Nanobody variants against a bacterial GCN5 family acetyltransferase

The target was a bacterial GCN5 family acetyltransferase, or possibly one domain of it.

Target sequence: MQWQRGDYTISTDPALLDYAAIVAGLHQTYWAAERDPAIIIRSVEHSLCFGVYHGQQQIGLARVITDYAVFAYIDDVYILAEHRGQGLGKWLVQTMLAYPELQGLRRWLLATRNAQGLYAQVGFGPLASAEPWMEIFKQQTEN

Starting nanobody (both chains numbered sequentially): DVQLQASGGGSVQAGGSLRLSCVASQNILTFKFMGWYRQVPGSQRERVALIFKKSTEYAGSVEGRFTISRDNAKNSIYLQMNNLKPEDSAVYYCRAYRDDDYWGQGTQVTVSS

Predicted structure:
């Protein structure tokens, strides 16, 4: 399934995914700068991925962990720096939220250090309460 | 089991070129990616270049100077290293990934000023 806006395309077709572009793009993010390419591939293979393309070139990604029934977690959202400032990030998140197989979920969840404004524009807010949420967190080096 | 044999290391002056080769004991089309890593004593192994089915990825420090390629008929990947610098001196390792990791023995590259 794909969507177009000008010269840009969003697609969920796994065959279009460019793993070299994804590795390079995730390497530029603060949360995945040192993530092993094998882990990147494995995570992509087990997720619903939305690729963002300028012509034939992949310039962005969003990775959705979901059961298509009750829950979705949004991870690894990026737009390459040279393509920012054109509303592509908002369009990508809007496209994910409107995806037909993801309608009717009880909860969409994400974590972000500095993009709260973007996600607020499409209906995300802070947790109503953090108390019922629990995690096992394994600290990684933040370089 | 998968065996990777790396070769082509040596000593060159700064500005010189070398070509590394890595021969796999199995059909390289079965791997999700192959690539080259390098390590200086006392440091962690760092990614240099990766080759996927239809694309390549390079570390920023080598982009434009190094080229990864493959020859499917010879079950081999290559690293063409041009305009070598002293900071490129390291042991270079070949990696192949499918569901497990496979690493070759290293080959030493030494670049003198």
């Amino acid at each position: 399934m794909q969507w177009q806006r000008g010269d840009y395309t969003i697609s969920t077709d796994p065959a279009l995914l460019d793993y070299a572009a994804i590795v390079a793009g995730l390497h530029q993010t603060y949360w995945a700068a040192e993530r092993d390419p094998a882990i990147i591939i494995r995570s992509v293979e087990h997720s619903l991925c939305f690729g963002v393309y300028h012509g034939q070139q992949q310039i962005g990604l969003a990775r959705v962990i979901t059961d298509y029934a009750v829950f979705a977690y949004i991870d690894d959202v990026y737009i390459l720096a040279e393509h920012r400032g054109q509303g592509l990030g908002k369009w990508l998140v809007q496209t994910m939220l409107a995806y037909p197989e993801l309608q009717g979920l009880r909860r969409w969840l994400l974590a972000t250090r500095n993009a709260q404004g973007l996600y607020a524009q499409v209906g995300f807010g802070p947790l109503a309460s953090a108390e019922p949420w629990m995690e096992i967190f394994k600290q990684q080096t933040e370089n | 089991d998968v065996q990777l044999q790396a070769s082509g290391g040596g000593s060159v002056q700064a500005g010189g070129s070398l070509r590394l080769s890595c021969v796999a004991s199995q059909n390289i089309l079965t791997f999700k990616f192959m690539g080259w890593y390098r390590q200086v004593p006392g440091s962690q192994r760092e990614r240099v270049a990766l080759i996927f089915k239809k694309s390549t990825e390079y570390a920023g420090s080598v982009e434009g100077r190094f080229t990864i390629s493959r020859d499917n008929a010879k079950n081999s990947i290559y690293l063409q290293m041009n305009n070598l610098k002293p900071e490129d001196s390291a042991v270079y390792y070949c990696r192949a990934y499918r569901d497990d990791d496979y690493w070759g023995q290293g080959t030493q590259v030494t670049v003198s000023s």

All structures and binding outcomes here were predicted computationally, and none was measured in an experiment.

The first trial changed the binder's phenylalanine 33 to leucine, leucine 50 to isoleucine, glutamate 57 to glutamine and tyrosine 97 to alanine. On the target, Phe33 had contacted Pro37, Ala38 and Ile41, Leu50 Pro37, Glu57 Ala20 and Val23, and Tyr97 Ala38. Predicted affinity turned out far lower than for the starting design, and no reliable complex emerged. Removing two aromatic rings may have cost nonpolar contact, but the four effects could not be separated.

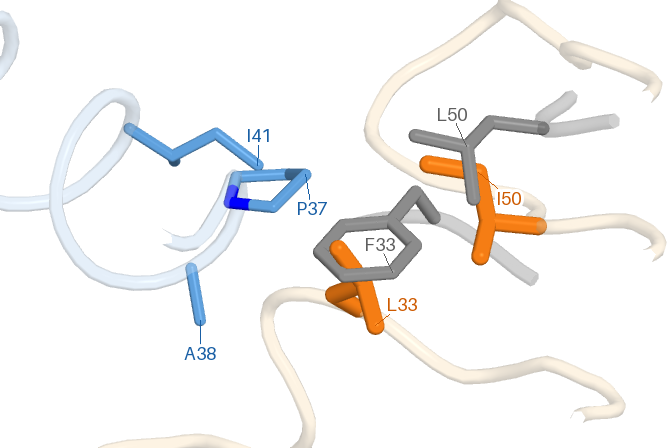
Phenylalanine 33 to leucine and leucine 50 to isoleucine with target Pro37, Ala38 and Ile41, showing old side chains in gray, new ones in orange and target residues in blue. These views use one predicted model apiece and draw its polar contacts as dashes; the text follows the consensus of the predictions, so the two can differ.

The second trial changed phenylalanine 33 to asparagine and leucine 50 to methionine, both beside target Pro37, along with lysine 54 to leucine and serine 55 to arginine. Lys54 had hydrogen bonded to the backbone of target Ala15, and Ser55 to target Asp18. The variant showed much poorer predicted binding and could not be placed with confidence. A polar asparagine facing a nonpolar patch was one possible cause.

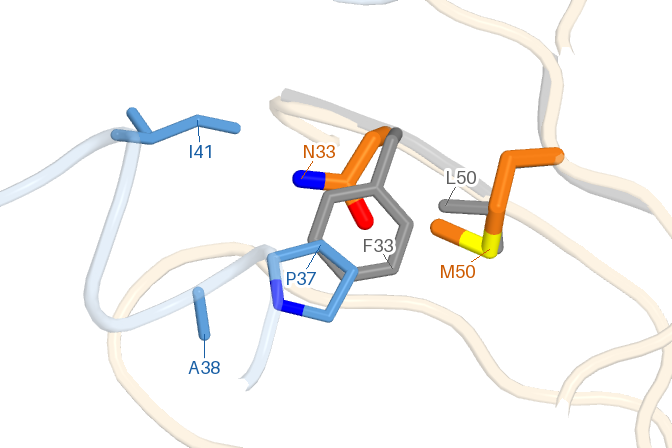
Phenylalanine 33 to asparagine and leucine 50 to methionine, overlaid on the earlier pose, with target Pro37, Ala38 and Ile41.

The third trial combined phenylalanine 33 to arginine, phenylalanine 52 to threonine, serine 55 to glycine and glutamate 57 to tyrosine. Phe52 had rested against target Tyr19, Ala20 and Ile41, and the other three held the contacts already described. Modelled recognition of the target was far poorer than in the starting design, with no dependable binding position. Exchanging both phenylalanines for charged or polar residues plausibly stripped away hydrophobic packing.

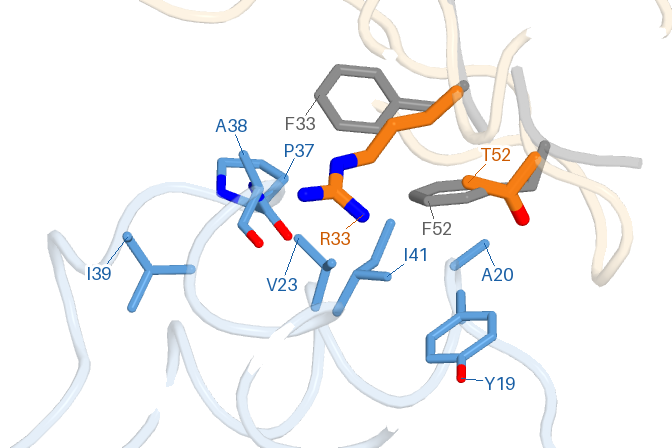
Phenylalanine 33 to arginine and phenylalanine 52 to threonine, overlaid on the earlier pose, with target Tyr19, Ala20, Val23, Pro37, Ala38 and Ile41.

The fourth trial changed only leucine 50 to tryptophan, at a CDR2 position that touched target Pro37. Predicted affinity turned out lower. Trp50 kept that contact and reached target His27, but binder Glu57 lost its contact with target Ala20. The bulky ring may have disturbed the neighboring packing.

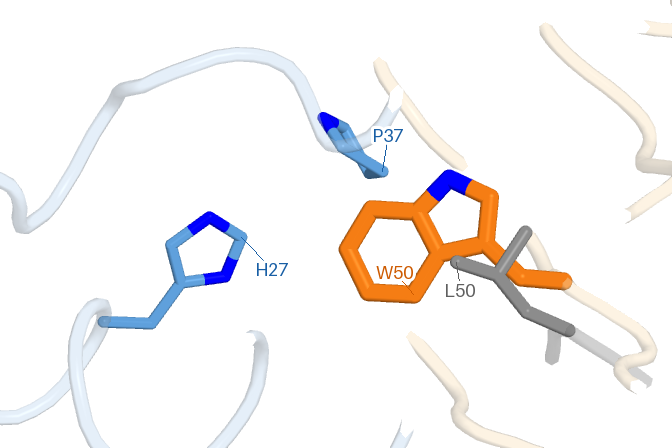
Leucine 50 to tryptophan with target His27 and Pro37.

The fifth trial combined leucine 50 to tryptophan with phenylalanine 33 to tyrosine, lysine 54 to tyrosine and arginine 95 to phenylalanine. Besides the residues facing target Pro37 and Ala15, this replaced the CDR3 arginine that formed a salt bridge with target Asp36. The variant showed much poorer computed binding, and its placement was uncertain. Phenylalanine cannot pair with a carboxylate, although crowding by the added rings could also have contributed.

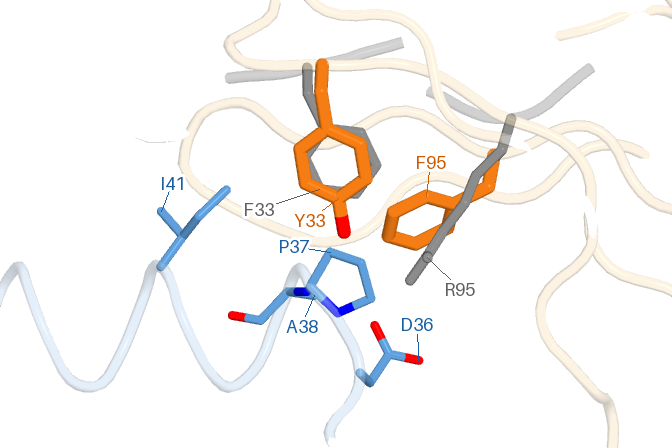
Phenylalanine 33 to tyrosine and arginine 95 to phenylalanine with target Asp36, Pro37, Ala38 and Ile41.

The sixth trial changed threonine 56 to lysine, at a CDR2 position that only grazed target Ala20. Predicted recognition improved over the starting design, and this variant became the current lead. Lys56 made the same marginal contact, so the contacts did not explain the gain.

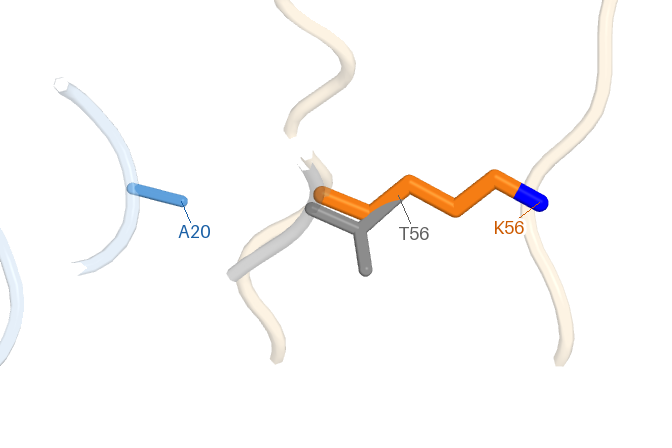
Threonine 56 to lysine with target Ala20.

The seventh trial changed phenylalanine 33 to serine, phenylalanine 52 to tryptophan, arginine 95 to methionine and tyrosine 97 to arginine. The old residues had covered target Tyr19, Ala20, Pro37, Ala38 and Ile41 and paired with Asp36. Predicted affinity turned out far lower than for the current lead, and the model found no convincing complex. Losing aromatic packing and the salt bridge together was a likely cause.

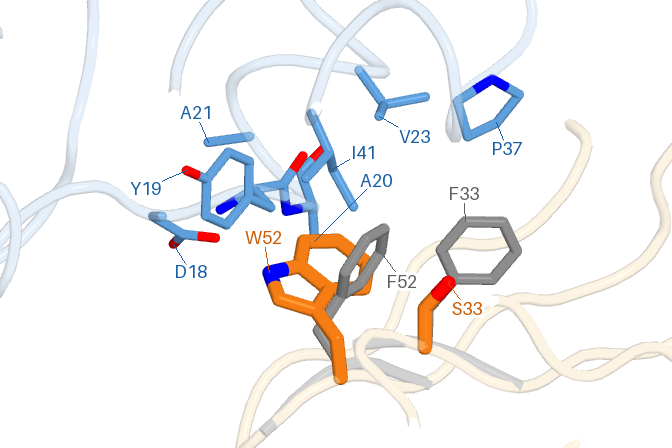
Phenylalanine 52 to tryptophan and phenylalanine 33 to serine, overlaid on the earlier pose, with target residues including Tyr19, Ala20, Pro37 and Ile41.

The eighth trial changed phenylalanine 52 to leucine, lysine 54 to serine, serine 55 to leucine and tyrosine 97 to tryptophan. On the target, Phe52 had touched Tyr19, Ala20 and Ile41, Lys54 and Ser55 had hydrogen bonded to Ala15 and Asp18, and Tyr97 had touched Ala38. The variant showed better predicted binding, and all four changes entered the current lead. Leu52 kept target Tyr19 and Ala20, while Trp97 covered both Ala38 and Ile41. Ser54 made no lasting contact, and Leu55 lay across target Ala20, Val23 and Ala24. Binder Glu57 left target Ala20 and Val23 to hydrogen bond with His27, which lost its bond to binder Arg47. Binder Asp99 came close to the similarly charged target Glu45. Broader nonpolar packing seemed to outweigh the lost hydrogen bonds, though no single change could be credited.

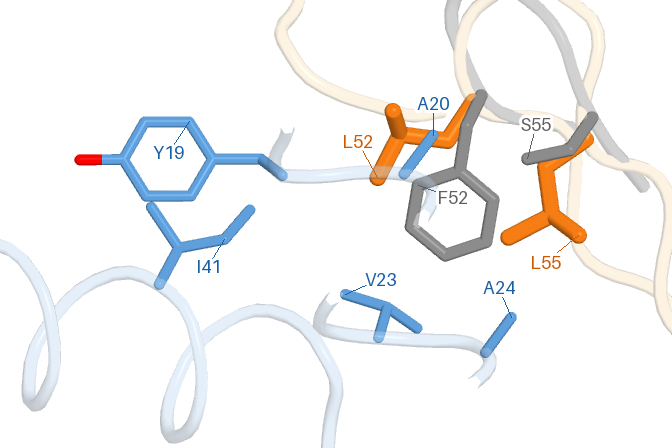
Phenylalanine 52 to leucine and serine 55 to leucine, with the old binder overlaid on the new pose, beside target Tyr19, Ala20, Val23, Ala24 and Ile41.

The ninth trial changed phenylalanine 33 to tryptophan, at the CDR1 position facing target Pro37, Ala38 and Ile41. Modelled recognition was far poorer than in the current lead, and no trustworthy pose remained. Since tryptophan is also aromatic, the site appeared to depend on the size and shape of phenylalanine.

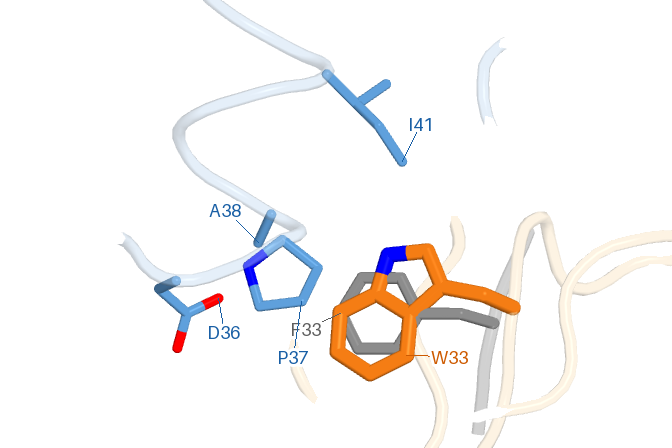
Phenylalanine 33 to tryptophan with target Asp36, Pro37, Ala38 and Ile41.

The tenth trial changed lysine 53 to glycine, at a CDR2 position without persistent target contact. Predicted affinity turned out higher, and the change joined the current lead. Gly53 did not engage the target either, but neighboring Leu52 gained a contact with target Val23. Glycine permits unusual backbone angles and may have let the loop settle more closely.

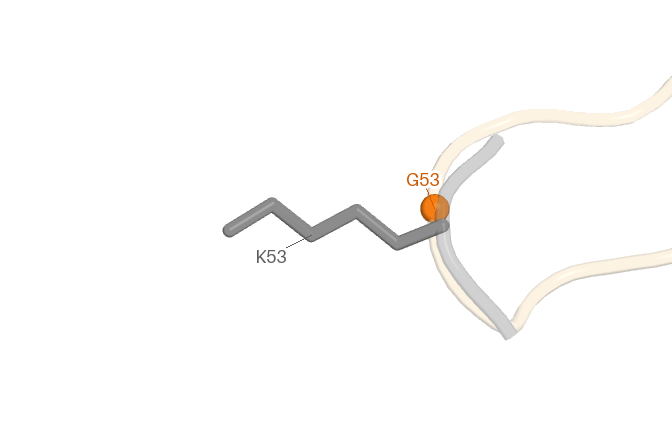
Lysine 53 to glycine, with no target residue near enough to be drawn.

The eleventh trial changed leucine 55 to valine, shortening the side chain that spanned target Ala20, Val23 and Ala24. The variant showed poorer predicted binding. Val55 retained only Ala20, probably because it could not reach the next turn of the helix.

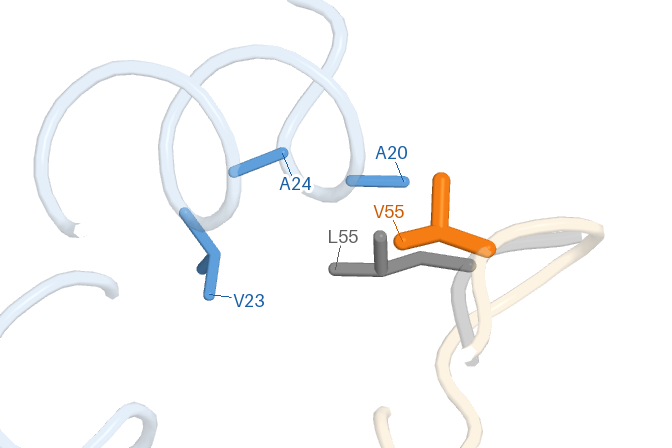
Leucine 55 to valine with target Ala20, Val23 and Ala24.

The twelfth trial changed arginine 95 to lysine, at the salt bridge with target Asp36. Computed recognition was far poorer than in the current lead. Lys95 still formed the bridge, and Asp36 also gained a hydrogen bond from binder Tyr37 and a salt bridge from binder Arg47, while binder Leu52 lost target Val23. These contacts did not readily explain so large a drop, but arginine's flat, longer-reaching guanidinium group may have held the binder in a better position.

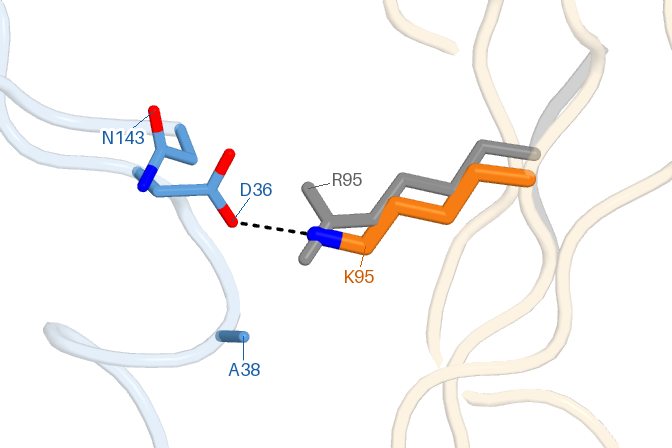
Arginine 95 to lysine with target Asp36, Ala38 and Asn143.

The thirteenth trial changed leucine 55 to glutamine, again opposite target Ala20, Val23 and Ala24. Predicted affinity turned out far lower. Gln55 touched only Ala20. Its polar amide was probably ill suited to side chains that offer no hydrogen bonding partner.

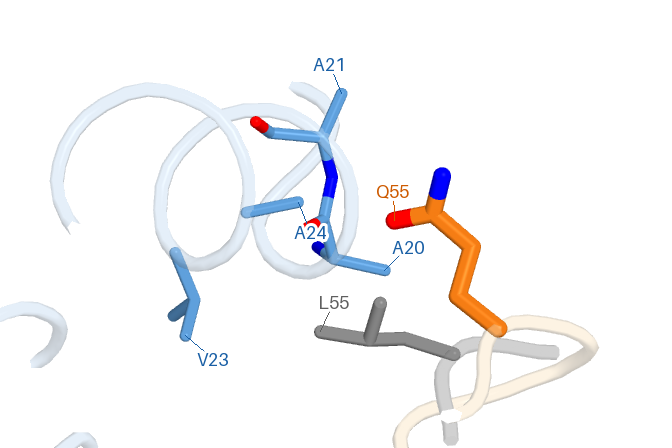
Leucine 55 to glutamine with target Ala20, Ala21, Val23 and Ala24.

The fourteenth trial changed lysine 32 to glutamine, phenylalanine 33 to isoleucine, leucine 50 to phenylalanine and tryptophan 97 to lysine. Lys32 had touched target Ile41 and formed a salt bridge with Glu45, while the others covered target Pro37, Ala38 and Ile41. The variant showed much poorer modelled binding and had no well-defined position on the target. Removing a charge pair while reshaping the nonpolar contacts probably disrupted this whole patch.

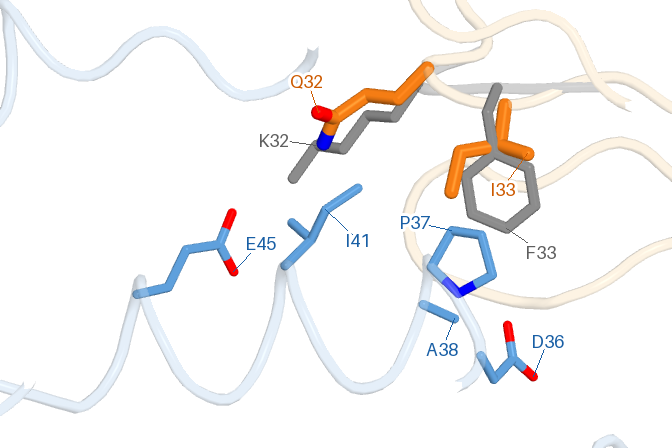
Phenylalanine 33 to isoleucine and lysine 32 to glutamine, overlaid on the earlier pose, with target Asp36, Pro37, Ala38, Ile41 and Glu45.

The fifteenth trial changed leucine 55 to glycine, removing the side chain from target Ala20, Val23 and Ala24. Predicted recognition was poorer than in the current lead. Gly55 merely brushed Ala20. Binder Tyr37 gained a contact with target Asn143 and binder Arg47 a hydrogen bond to target His27, but these apparently did not make up for the lost packing.

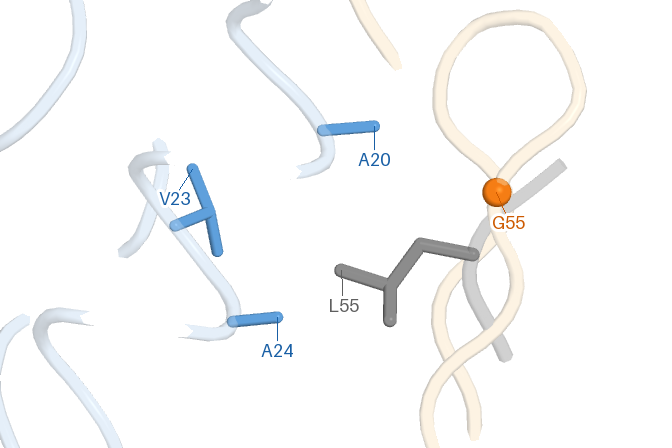
Leucine 55 to glycine with target Ala20, Val23 and Ala24.

The sixteenth trial changed leucine 55 to phenylalanine, facing the same three target residues. Predicted affinity turned out lower. Phe55 touched Ala20 and Ala24 but missed Val23, suggesting that a flat ring fitted the helix less well than leucine's branched tip.

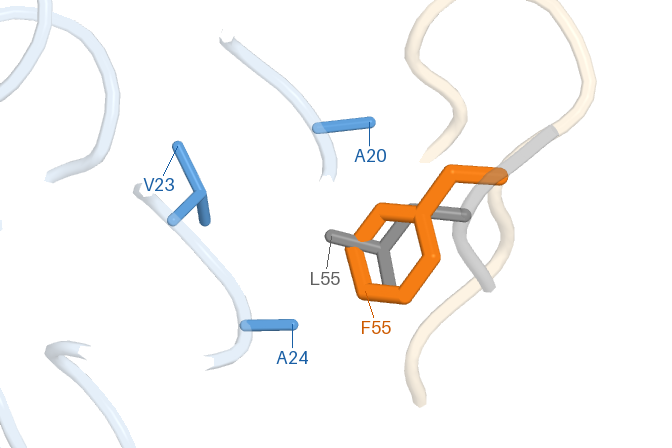
Leucine 55 to phenylalanine with target Ala20, Val23 and Ala24.

The seventeenth trial changed glutamate 57 to methionine, replacing a residue that both lay against and hydrogen bonded to target His27. The variant showed much poorer predicted binding. Met57 kept the packing but not the bond, and binder Leu52 lost target Val23. The hydrogen bond probably helped hold CDR2 against the helix.

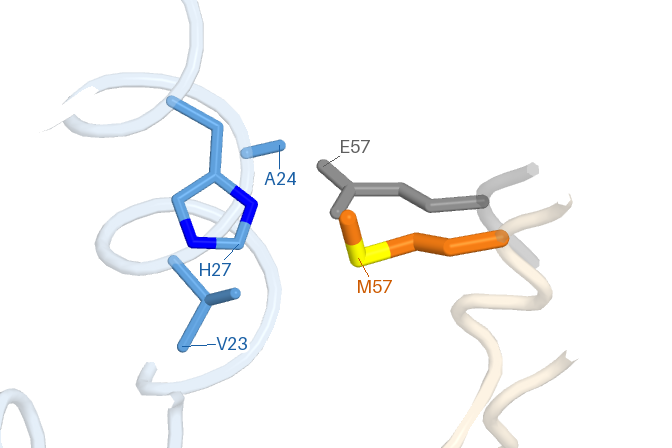
Glutamate 57 to methionine with target Val23, Ala24 and His27.

The best design overall came from the tenth trial and differed from the start by Leu52, Gly53, Ser54, Leu55, Lys56 and Trp97. It was predicted to bind far better than the starting nanobody, with a confidently modelled interface.

Final sequence: DVQLQASGGGSVQAGGSLRLSCVASQNILTFKFMGWYRQVPGSQRERVALILGSLKEYAGSVEGRFTISRDNAKNSIYLQMNNLKPEDSAVYYCRAWRDDDYWGQGTQVTVSS

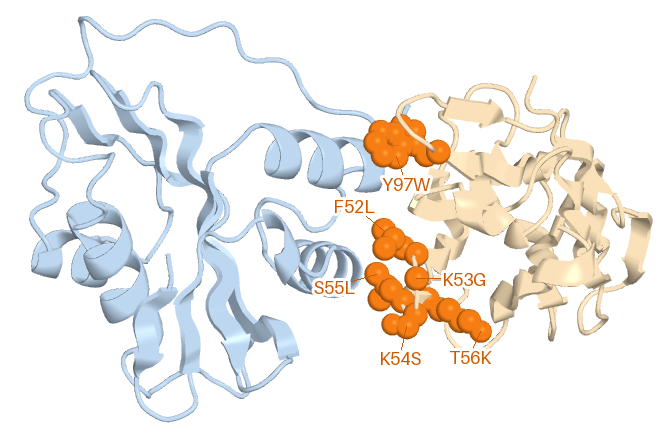
The final complex, with the target in pale blue, the binder in pale orange and side chains that differ from the start as orange spheres.

The predictions favored a binder that covered two nonpolar helical patches and made specific polar contacts beside them. Target Pro37, Ala38 and Ile41 were met by binder Phe33, Leu50 and Trp97, and every variant that replaced Phe33 fared far worse, though only tryptophan was tried alone. Target Tyr19, Ala20, Val23 and Ala24 were met by Leu52 and Leu55, with position 55 preferring leucine to smaller, aromatic or polar residues. The favored polar partners were arginine at binder position 95 for target Asp36 and a hydrogen bonding glutamate at 57 for target His27. Binder Lys32 paired with target Glu45, but was never changed alone. Glycine at 53 and lysine at 56 were also favored despite little direct contact. The predictions argued against tryptophan at 33 or 50, a polar amide at 55, lysine in place of Arg95, methionine in place of Glu57, and changing several residues around target Pro37 and Ala38 at once.